Designing a nanobody against a PP2 domain-containing protein

How can a binder cover a surface that mixes opposite charges with greasy patches? The site on this PP2 domain-containing protein is built largely from strands, where arginines and lysines share space with acidic, aromatic and aliphatic side chains. Any group that settles there displaces water, and must repay that cost through charge pairing, hydrogen bonding or close fit.

Target: QNRLKMDPEEVEARKYLGLQVQLGHCLSYILPQADEKLLWPSYIPLFDQLVYGISLNNGAQKYYLNKQTNSNRVYIPPKSLNIAWGHDPRYWKWELLEEWDKRALLAVLIKVNWFDVRGSVKASLLSSRILYLVAFVVYFNEDAHGWHVPVNLVLKKPNGCKIESKVNIEGKPKGEYFEVDAGELILDNCGCGDSGIIEFAMYEHGSHEKRGLVMKGVILRSKASDGCPHANVK

Starting nanobody: QVQLVESGGGLVQSGDSLRLSCTASGRPISSLNNGWYRQAPGKRRELVADIGTSGDIYYADSVKGRFTISRDNTKDTVYLQMNSLKPEDTAVYYCNAEDLRVLIEYWGKGTQVTVSS

This is the structural model for those sequences.
């Protein structure tokens, strides 16, 4: 290293990636699941690729590093969710939207009485001892009706603990995305290889008709960067 | 796309109050998740408070009861009212915004807050 001058950005990228290993962000577990060719071993391009976001497991999740907070985020698209009646075009429509240079397939609720959207994600995709918010990302289109009854949210942690809540989403602005919070969690263990499943659901099973909710997916995003004990050594 | 400009930092004494402002351009602030982060020398950037598109608010334990986040949609501005300031609150404070449509975060350049004992 001292025999060759290094770009300050390369030094910082190497430091950050080394800290991610120390924090137990499990990059060695996550990187082999990537759908796209990683820019390894060039640290700066790889680091930029991870910050931009990488698709995992044939598009089942998208994974992002946040260099500013030394944390990560996981996005789960609606195609990876279990949507009641989601295959029936009488009840749900799937629309391809172009968002910048990306395409996103969104689930558009035409109408149902039995509204039920569930999903899960492996705990090993998250950083241990970092506080995460789990939230459904949705918006109301112009047909939105039937949201006067609060929706039910469930977050089930790998240890089996459940958070159950009801959230009033009536009156949210149409055409603007918003989060519906399922709950918060912290994974107890530090290190790669933590197992277990995080499960989440958003549902309302009343007999009234619900219309016009557009499901973008679920996001798991960090709220605090407590990390493992090694996080702040450098 | 989205530009964030912070203001309101400065040097104050322990026990004083300050109000930080962050003005957004490029997208209505009502369509963004907004947050305030801070970074002290030698420390990582930490979340202080956020306010979501639905109006849900979160505070870090270290500031709960002393700091208040709010938003004025007509001015595209998010505020952080900081009361009962302590030397431990000394940091550069950064405005953050997240656009849920594209899952992109934006950051301001930061404003220094220094609390003398």
């Amino acid at each position: 290293q001292n025999r060759l001058k290094m770009d300050p950005e390369e030094v910082e990228a190497r430091k950050y990636l080394g800290l991610q290993v120390q924090l137990g962000h499990c990059l060695s577990y996550i990187l082999p699941q990537a759908d796209e060719k990683l820019l390894w071993p060039s640290y700066i391009p790889l680091f930029d690729q991870l910050v931009y976001g990488i698709s995992l497991n044939n598009g089942a999740q998208k994974y992002y590093l946040n260099k500013q907070t030394n944390s990560n985020r996981v996005y789960i698209p609606p195609k990876s969710l279990n949507i009641a009646w989601g295959h029936d075009p009488r009840y749900w429509k799937w629309e391809l939207l172009e968002e910048w240079d990306k395409r996103a397939l969104l689930a558009v609720l035409i109408k149902v009485n039995w509204f039920d959207v569930r999903g899960s994600v492996k705990a090993s995709l998250l950083s241990s001892r970092i506080l995460y918010l789990v939230a459904f990302v949705v918006y109301f289109n112009e047909d939105a009706h039937g949201w006067h009854v609060p929706v039910n949210l469930v977050l089930k942690k790998p240890n089996g603990c459940k958070i159950e809540s009801k959230v009033n989403i009536e009156g949210k602005p149409k055409g603007e995305y918003f989060e519906v919070d399922a709950g918060e969690l912290i994974l107890d263990n530090c290190g790669c290889g933590d197992s277990g499943i995080i499960e989440f659901a958003m549902y309302e099973h009343g007999s009234h008709e619900k219309r016009g909710l557009v499901m973008k997916g679920v996001i798991l995003r960090s709220k605090a960067s407590d990390g493992c004990p090694h996080a702040n050594v450098k | 796309q989205v530009q964030l400009v912070e203001s309101g930092g400065g040097l104050v004494q322990s026990g004083d109050s300050l109000r930080l402002s962050c003005t957004a351009s490029g997208r209505p602030i009502s369509s963004l998740n907004n947050g305030w982060y801070r970074q002290a020398p030698g420390k990582r950037r930490e979340l202080v408070a956020d306010i979501g598109t639905s109006g849900d608010i979160y505070y870090a334990d270290s500031v709960k009861g002393r700091f208040t986040i709010s938003r004025d949609n007509t001015k595209d501005t998010v505020y952080l009212q900081m009361n009962s300031l302590k030397p431990e609150d000394t940091a550069v404070y950064y405005c953050n915004a997240e656009d849920l449509r594209v899952l992109i975060e934006y950051w301001g350049k930061g404003t220094q807050v220094t609390v003398s004992s």

All complexes described here are computer models, and every binding outcome is a prediction drawn from them, not a measurement. Residues are numbered sequentially along each chain, not by an antibody scheme. Substitutions are always in the binder, whose variable loops are CDR1, CDR2 and CDR3. Each variant is compared with the baseline, the best design up to that point.

1. Q: Thr53 in CDR2 hydrogen-bonds to the backbone of target Tyr177 and rests against Phe178, while Val102 in CDR3 touches target Glu99. Summarise the predicted binding consequence of Thr53→Met/Val102→Tyr.
A: Greatly reduced binding, so the starting design remains the baseline. The model cannot place this variant reliably. Methionine lacks threonine's hydroxyl and both replacements need more room, but either could be responsible.

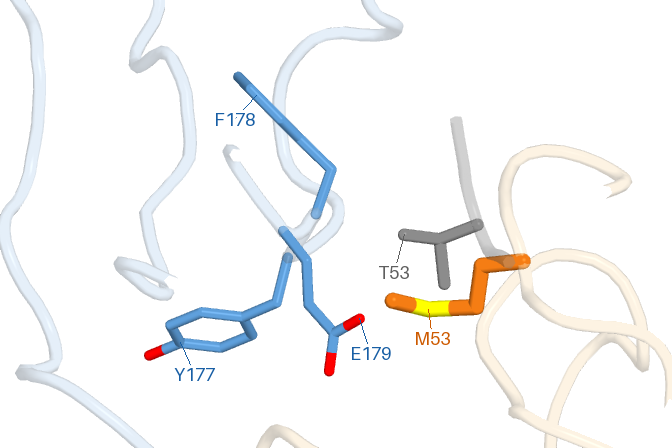
Thr53→Met with target Tyr177, Phe178 and Glu179, showing the old side chain in gray, the new one in orange and target residues in blue. Only one of the repeated predictions is pictured each time, with dashes for its possible hydrogen bonds; the description keeps to bonds found in a majority of the models.

2. Q: Tyr58 in CDR2 lies against target Leu131 and Lys223. Arg101 in CDR3 contacts target Tyr177 and hydrogen-bonds through its backbone to Lys216. Tyr58→Glu/Arg101→Tyr: keep or toss?
A: Toss; predicted binding worsens sharply, and no dependable pose emerges. Glutamate may be a poor neighbour for the target's leucine, and tyrosine lacks arginine's charge and flexibility. The two effects cannot be separated.

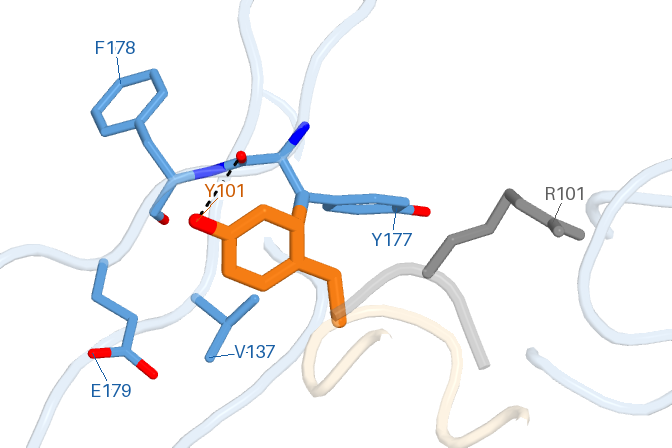
Arg101→Tyr with target Val137, Tyr177, Phe178 and Glu179.

3. Q: Asn33 in CDR1 hydrogen-bonds to target Glu179. What is the net effect on binding when the baseline is altered by Asn33→Thr?
A: A large predicted loss, and the variant is dropped. Its position on the target is uncertain. Threonine is shorter and may not reach the carboxylate, a bond that this baseline could depend on.

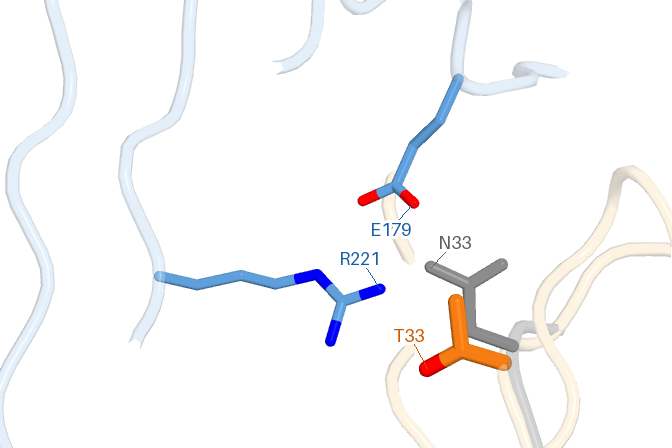
Asn33→Thr with target Glu179 and Arg221.

4. Q: Ile104 in CDR3 leans on target Trp100. Explain how Ile104→Gln changes binding.
A: It boosts predicted binding, and this variant becomes the baseline. Gln104 only grazes target Lys102, so its direct contacts do not explain the gain. A polar side chain may be more comfortable in a partly exposed spot.

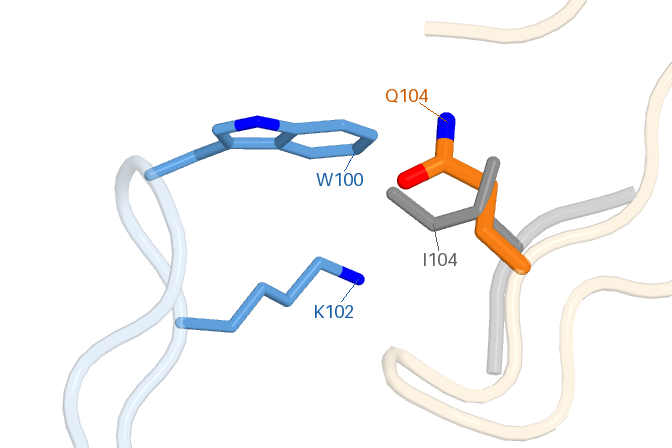
Ile104→Gln with target Trp100 and Lys102.

5. Q: Tyr58 meets target Leu131 and Lys223, and Leu100 in CDR3 nestles among target Val137, Tyr177, Phe178 and Glu179. If we make Tyr58→Asp/Leu100→Phe, do we lose affinity?
A: Yes, predicted affinity falls steeply, and the baseline stands. No convincing complex forms in the model. A rigid ring may not fit the space leucine fills, or an acid at 58 may again be unwelcome.

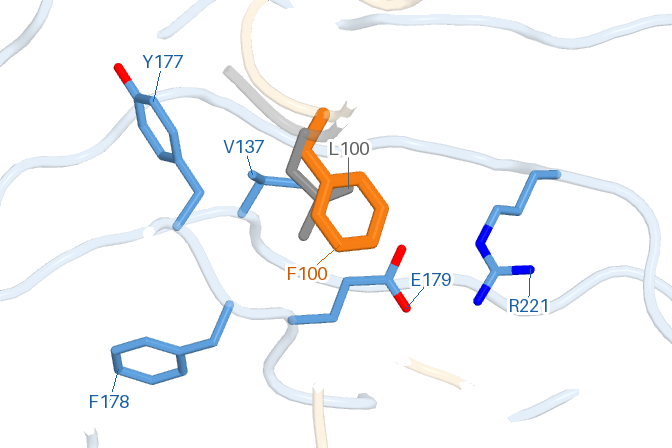
Leu100→Phe with target Val137, Tyr177, Phe178, Glu179 and Arg221.

6. Q: In the baseline carrying Gln104, Asn33 still hydrogen-bonds to target Glu179. Summarise the binding consequence of Asn33→Thr in this setting.
A: Predicted binding is greatly reduced, so Asn33 stays. Thr33 hardly reaches Glu179, and two other hydrogen bonds vanish: binder Ser30 to target Glu176, and binder Ser54 to target Asp181. In this setting, Asn33 may help hold both loops against the acidic stretch.

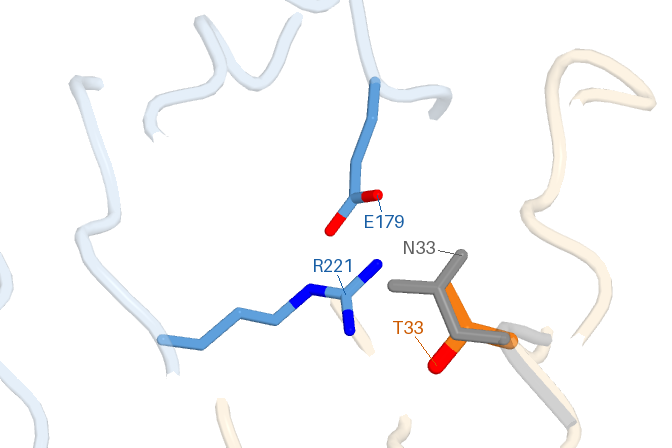
Asn33→Thr with target Glu179 and Arg221.

7. Q: Ser54 in CDR2 hydrogen-bonds to target Asp181. Ser54→Gln: keep or toss, binding-wise?
A: Toss; predicted binding worsens. Gln54 touches target Lys172, Phe178 and Glu179 and bonds to the Glu179 backbone, but the Asp181 bond goes, as does the contact of binder Val102 with target Glu99. A short, well-placed hydroxyl seems worth more than a flexible chain with more neighbours.

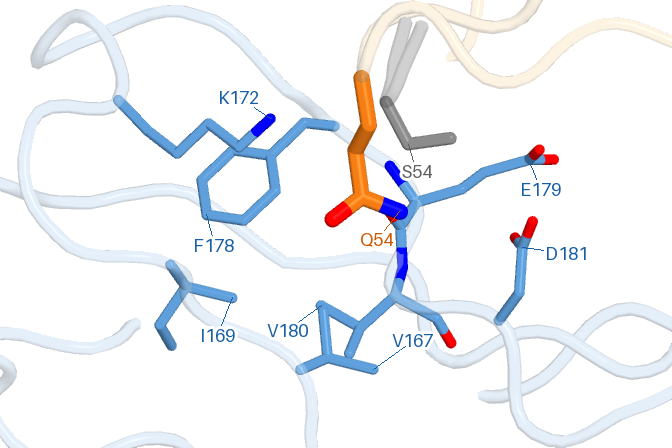
Ser54→Gln with target Lys172, Phe178, Glu179 and Asp181.

8. Q: Val102 sits against target Glu99 and Trp100. What is the net effect on binding of Val102→Thr?
A: A predicted net gain, making this the new baseline. Thr102 retains only the Trp100 contact, but binder Glu98 now lies along target Arg73, binder Leu103 reaches target Tyr64, and binder Gln104 bonds to the backbone of target Tyr52. Exchanging a methyl for a hydroxyl preserves the branched shape and may let CDR3 settle better.

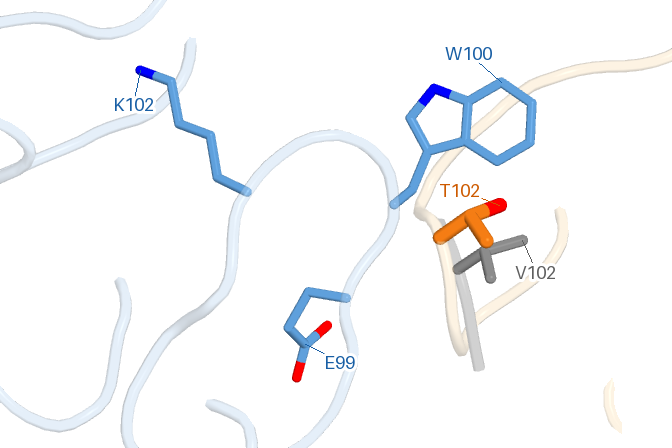
Val102→Thr with target Glu99, Trp100 and Lys102.

9. Q: Tyr58 spans target Leu131 and Lys223. Explain briefly how Tyr58→Leu changes binding.
A: It erodes predicted binding and is not kept. Leu58 touches target Lys223 and Ala231 but leaves Leu131. Binder Glu98 trades its packing against target Arg73 for a salt bridge to Arg221, and binder Ser30 loses its bond to target Glu176. Leucine's shape may fit poorly here, although the distant changes could also matter.

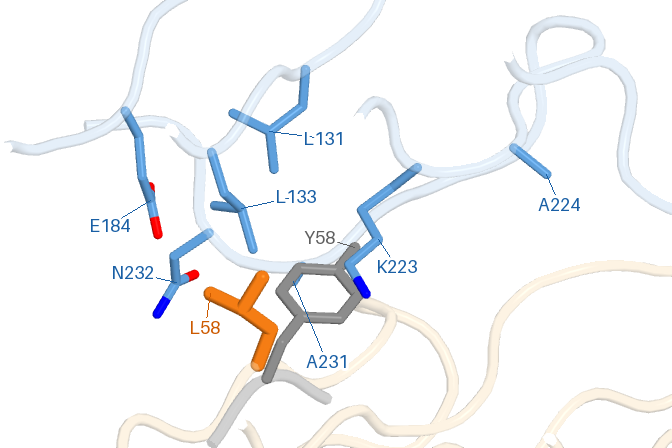
Tyr58→Leu with target Leu131, Leu133, Lys223 and Ala231.

10. Q: In CDR2, Asp50 forms a salt bridge with target Arg221, which Gly52 just brushes. If we make Asp50→Trp/Gly52→Asp, do we lose affinity?
A: Yes, predicted affinity drops heavily, and the pair is discarded. Trp50 lies against Arg221 without pairing its charge, Asp52 finds no lasting partner, and the binder shifts. Binder Thr53 leaves target Phe178, and a new salt bridge from binder Asp56 to target Lys172 does not compensate. Losing the Asp50 charge pair and crowding the glycine position are both plausible causes.

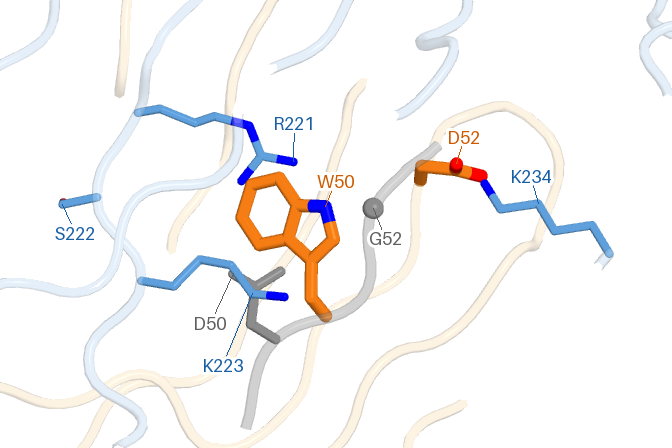
Asp50→Trp/Gly52→Asp with target Arg221, Ser222, Lys223 and Lys234.

11. Q: Tyr58 contacts target Leu131 and Lys223, and Thr102 contacts target Trp100. Summarise the binding consequence of Tyr58→Phe/Thr102→Val.
A: Reduced binding is predicted, so the baseline holds. Phe58 keeps both partners, while Val102 touches target Glu99 and Trp100 and makes a backbone bond to Lys102. Binder Glu105 gains a salt bridge to target Arg73, but binder Gln104 loses its bond to target Tyr52. Undoing the favorable Val102→Thr substitution is the likelier cause, though it is not isolated here.

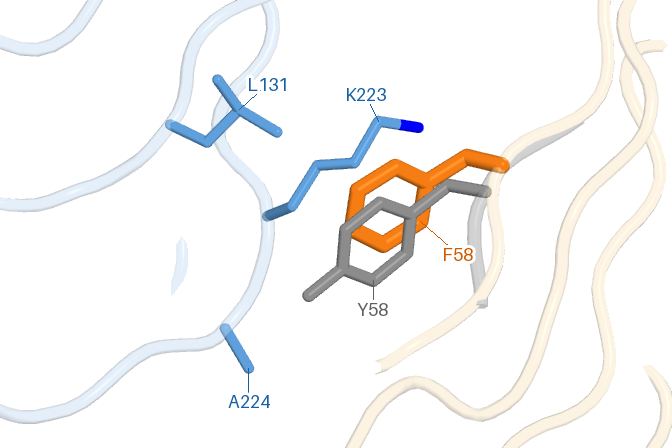
Tyr58→Phe with target Leu131, Lys223 and Ala224.

12. Q: Ile57 in CDR2 has no consistent target contact, whereas Leu100 is surrounded by target Val137, Tyr177, Phe178 and Glu179. Ile57→Leu/Leu100→Tyr: keep or toss?
A: Toss; predicted binding is much worse, with no trustworthy pose. Both variants with a ring at 100 fare badly, suggesting limited room, but each carries a second substitution.

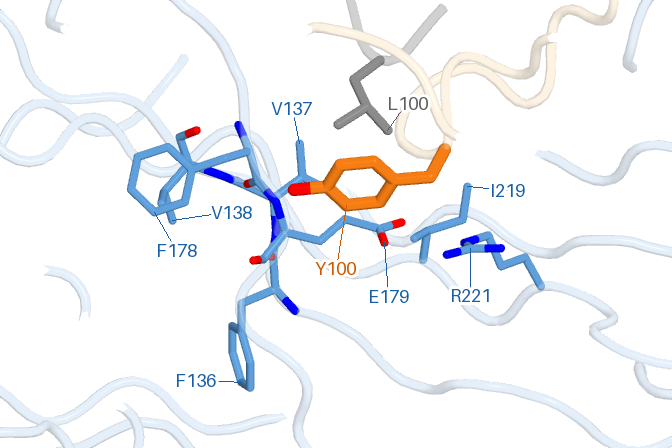
Leu100→Tyr, overlaid on the baseline's pose, with target Val137, Phe178, Glu179, Ile219 and Arg221.

13. Q: Ser30 in CDR1 hydrogen-bonds to target Glu176. What is the net effect on binding of Ser30→Asp?
A: A predicted net loss, so serine stays. Aspartate holds no stable contact with the target, and binder Glu98 again swaps packing against target Arg73 for a salt bridge to Arg221. Repulsion between the new carboxylate and Glu176 is the likely problem.

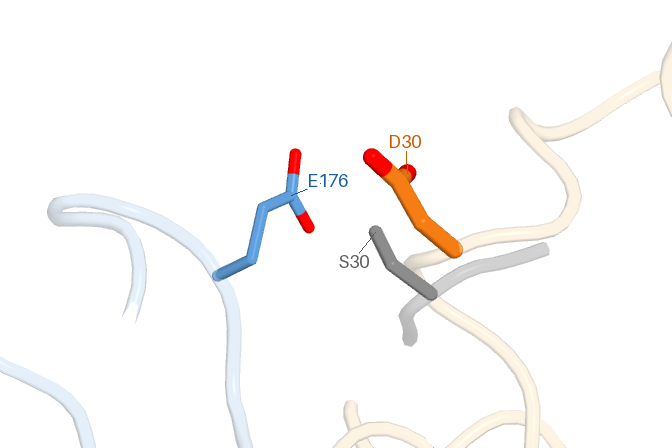
Ser30→Asp with target Glu176.

14. Q: Asp56 in CDR2 sits close to the like charge of target Asp181. Glu98 in CDR3 lies along target Arg73 and forms a salt bridge with it. Explain how Asp56→Asn/Glu98→Leu changes binding.
A: It boosts predicted binding, and both substitutions enter the baseline. Asn56 hydrogen-bonds to Asp181, Leu98 maintains the packing against Arg73, and binder Glu105 now supplies a salt bridge to that arginine. Repulsion seems to give way to attraction while Arg73 keeps a charged partner, but neither substitution can be credited alone.

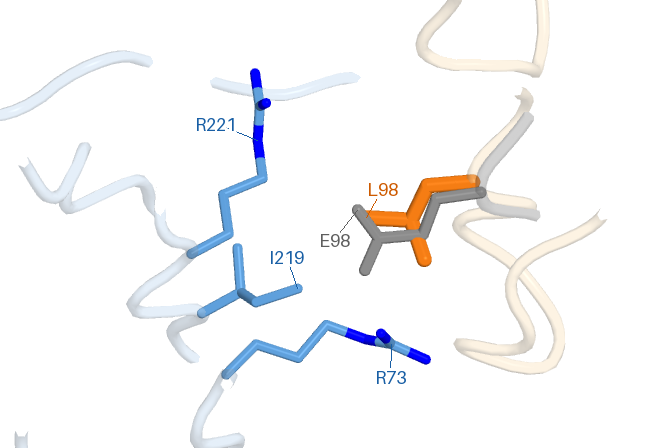
Glu98→Leu with target Arg73, Ile219 and Arg221.

15. Q: Asn33 hydrogen-bonds to target Glu179, and Tyr58 now rests on target Lys223 alone. If we make Asn33→Thr/Tyr58→Phe, do we lose affinity?
A: No, predicted affinity is about the same, and the baseline is retained. Thr33 lies against target Arg221, and Phe58 touches target Leu131 and Lys223. The earlier penalty for Thr33 evidently depends on context: the substitutions adopted since, or Phe58 itself, may make the Glu179 bond dispensable.

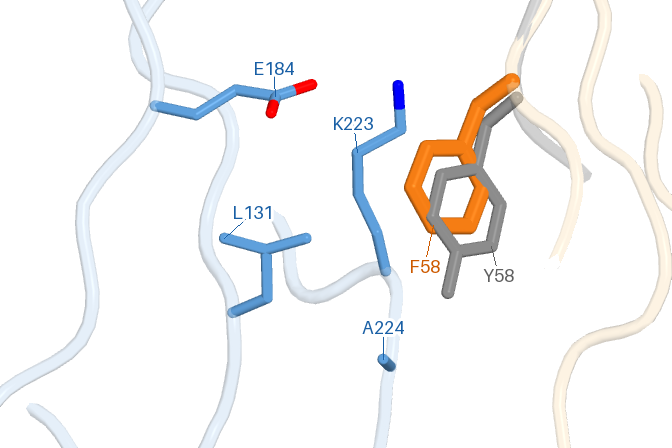
Tyr58→Phe with target Leu131, Glu184, Lys223 and Ala224.

16. Q: Tyr58 lies against target Lys223. Summarise the binding consequence of Tyr58→Ile.
A: Predicted binding is essentially unaltered, so tyrosine stays. Ile58 meets target Leu131 and Leu133, while target Lys223 gains a hydrogen bond from binder Tyr37 and packing from binder Asp50. A ring therefore seems unnecessary here. Isoleucine reaches the target's leucines, which Leu58 does not, although the two are compared with different baselines.

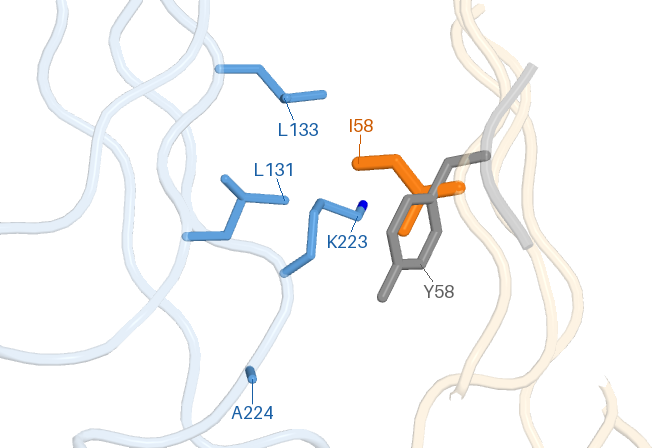
Tyr58→Ile with target Leu131, Leu133, Lys223 and Ala224.

17. Q: Ser30 donates a hydrogen bond to target Glu176. Ser30→Thr: keep or toss, binding-wise?
A: Either; predicted binding is about equal, and the baseline keeps serine. Thr30 only skims target Glu176 and Tyr177. The hydrogen bond appears to add little in this design, which suggests that aspartate's penalty comes mainly from its charge.

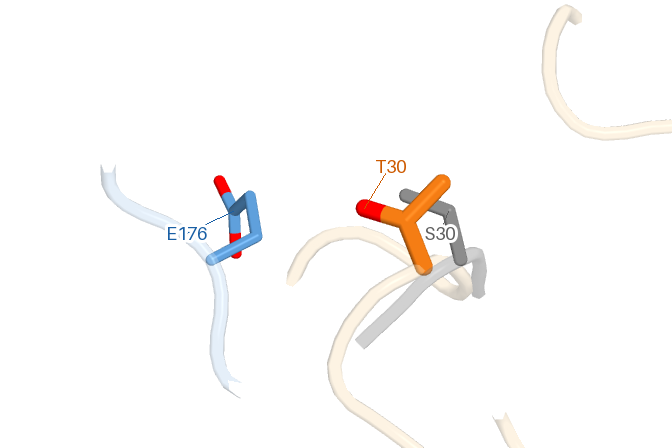
Ser30→Thr with target Glu176.

The best design overall is variant 14, carrying Asp56→Asn/Glu98→Leu/Val102→Thr/Ile104→Gln. It is predicted to bind far better than the starting nanobody, and its interface is modelled with confidence.

Final nanobody: QVQLVESGGGLVQSGDSLRLSCTASGRPISSLNNGWYRQAPGKRRELVADIGTSGNIYYADSVKGRFTISRDNTKDTVYLQMNSLKPEDTAVYYCNALDLRTLQEYWGKGTQVTVSS

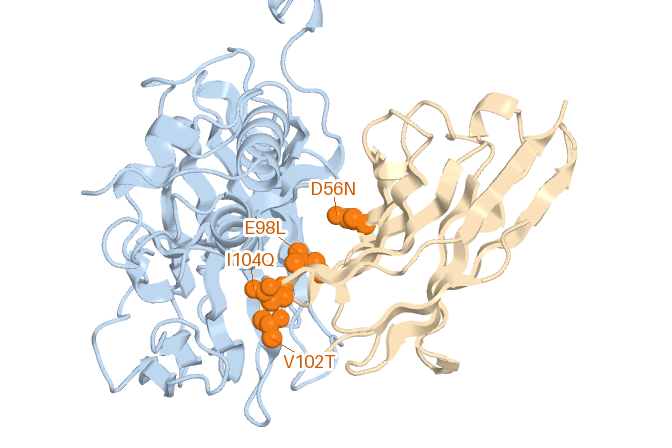
The whole final complex, with the target in pale blue, the binder in pale orange and side chains that differ from the start as orange spheres.

What does this target want from a binder? Along its acidic stretch of Glu176, Glu179 and Asp181, the predictions favor compact, neutral hydrogen-bond donors: binder Ser30, Asn33, Thr53, Ser54 and Asn56. Threonine is tolerated at 30, but at 33 only in one later combination. Acidic side chains belong opposite the basic residues, with binder Asp50 facing target Arg221 and Lys223, and binder Glu105 facing target Arg73.

In CDR3, the favored design puts Leu98 along target Arg73, Leu100 among target Val137, Tyr177 and Phe178, and Leu103 against target Tyr64, Tyr75 and Lys216. Binder Arg101 contacts target Tyr177, and polar threonine and glutamine are preferred at 102 and 104. Position 58 accepts tyrosine and, in the later designs, phenylalanine or isoleucine. Framework residues Tyr37, Arg44, Arg45 and Trp107 cover the target's Gln68 to Asn70 segment, although their importance is untested.

The predictions argue against an acid at binder position 30, glutamine at 54 and leucine at 58. With less certainty, because these appear only in pairs, they also discourage acids at 52 or 58, rings at 50, 100 or 101, and methionine at 53 combined with tyrosine at 102.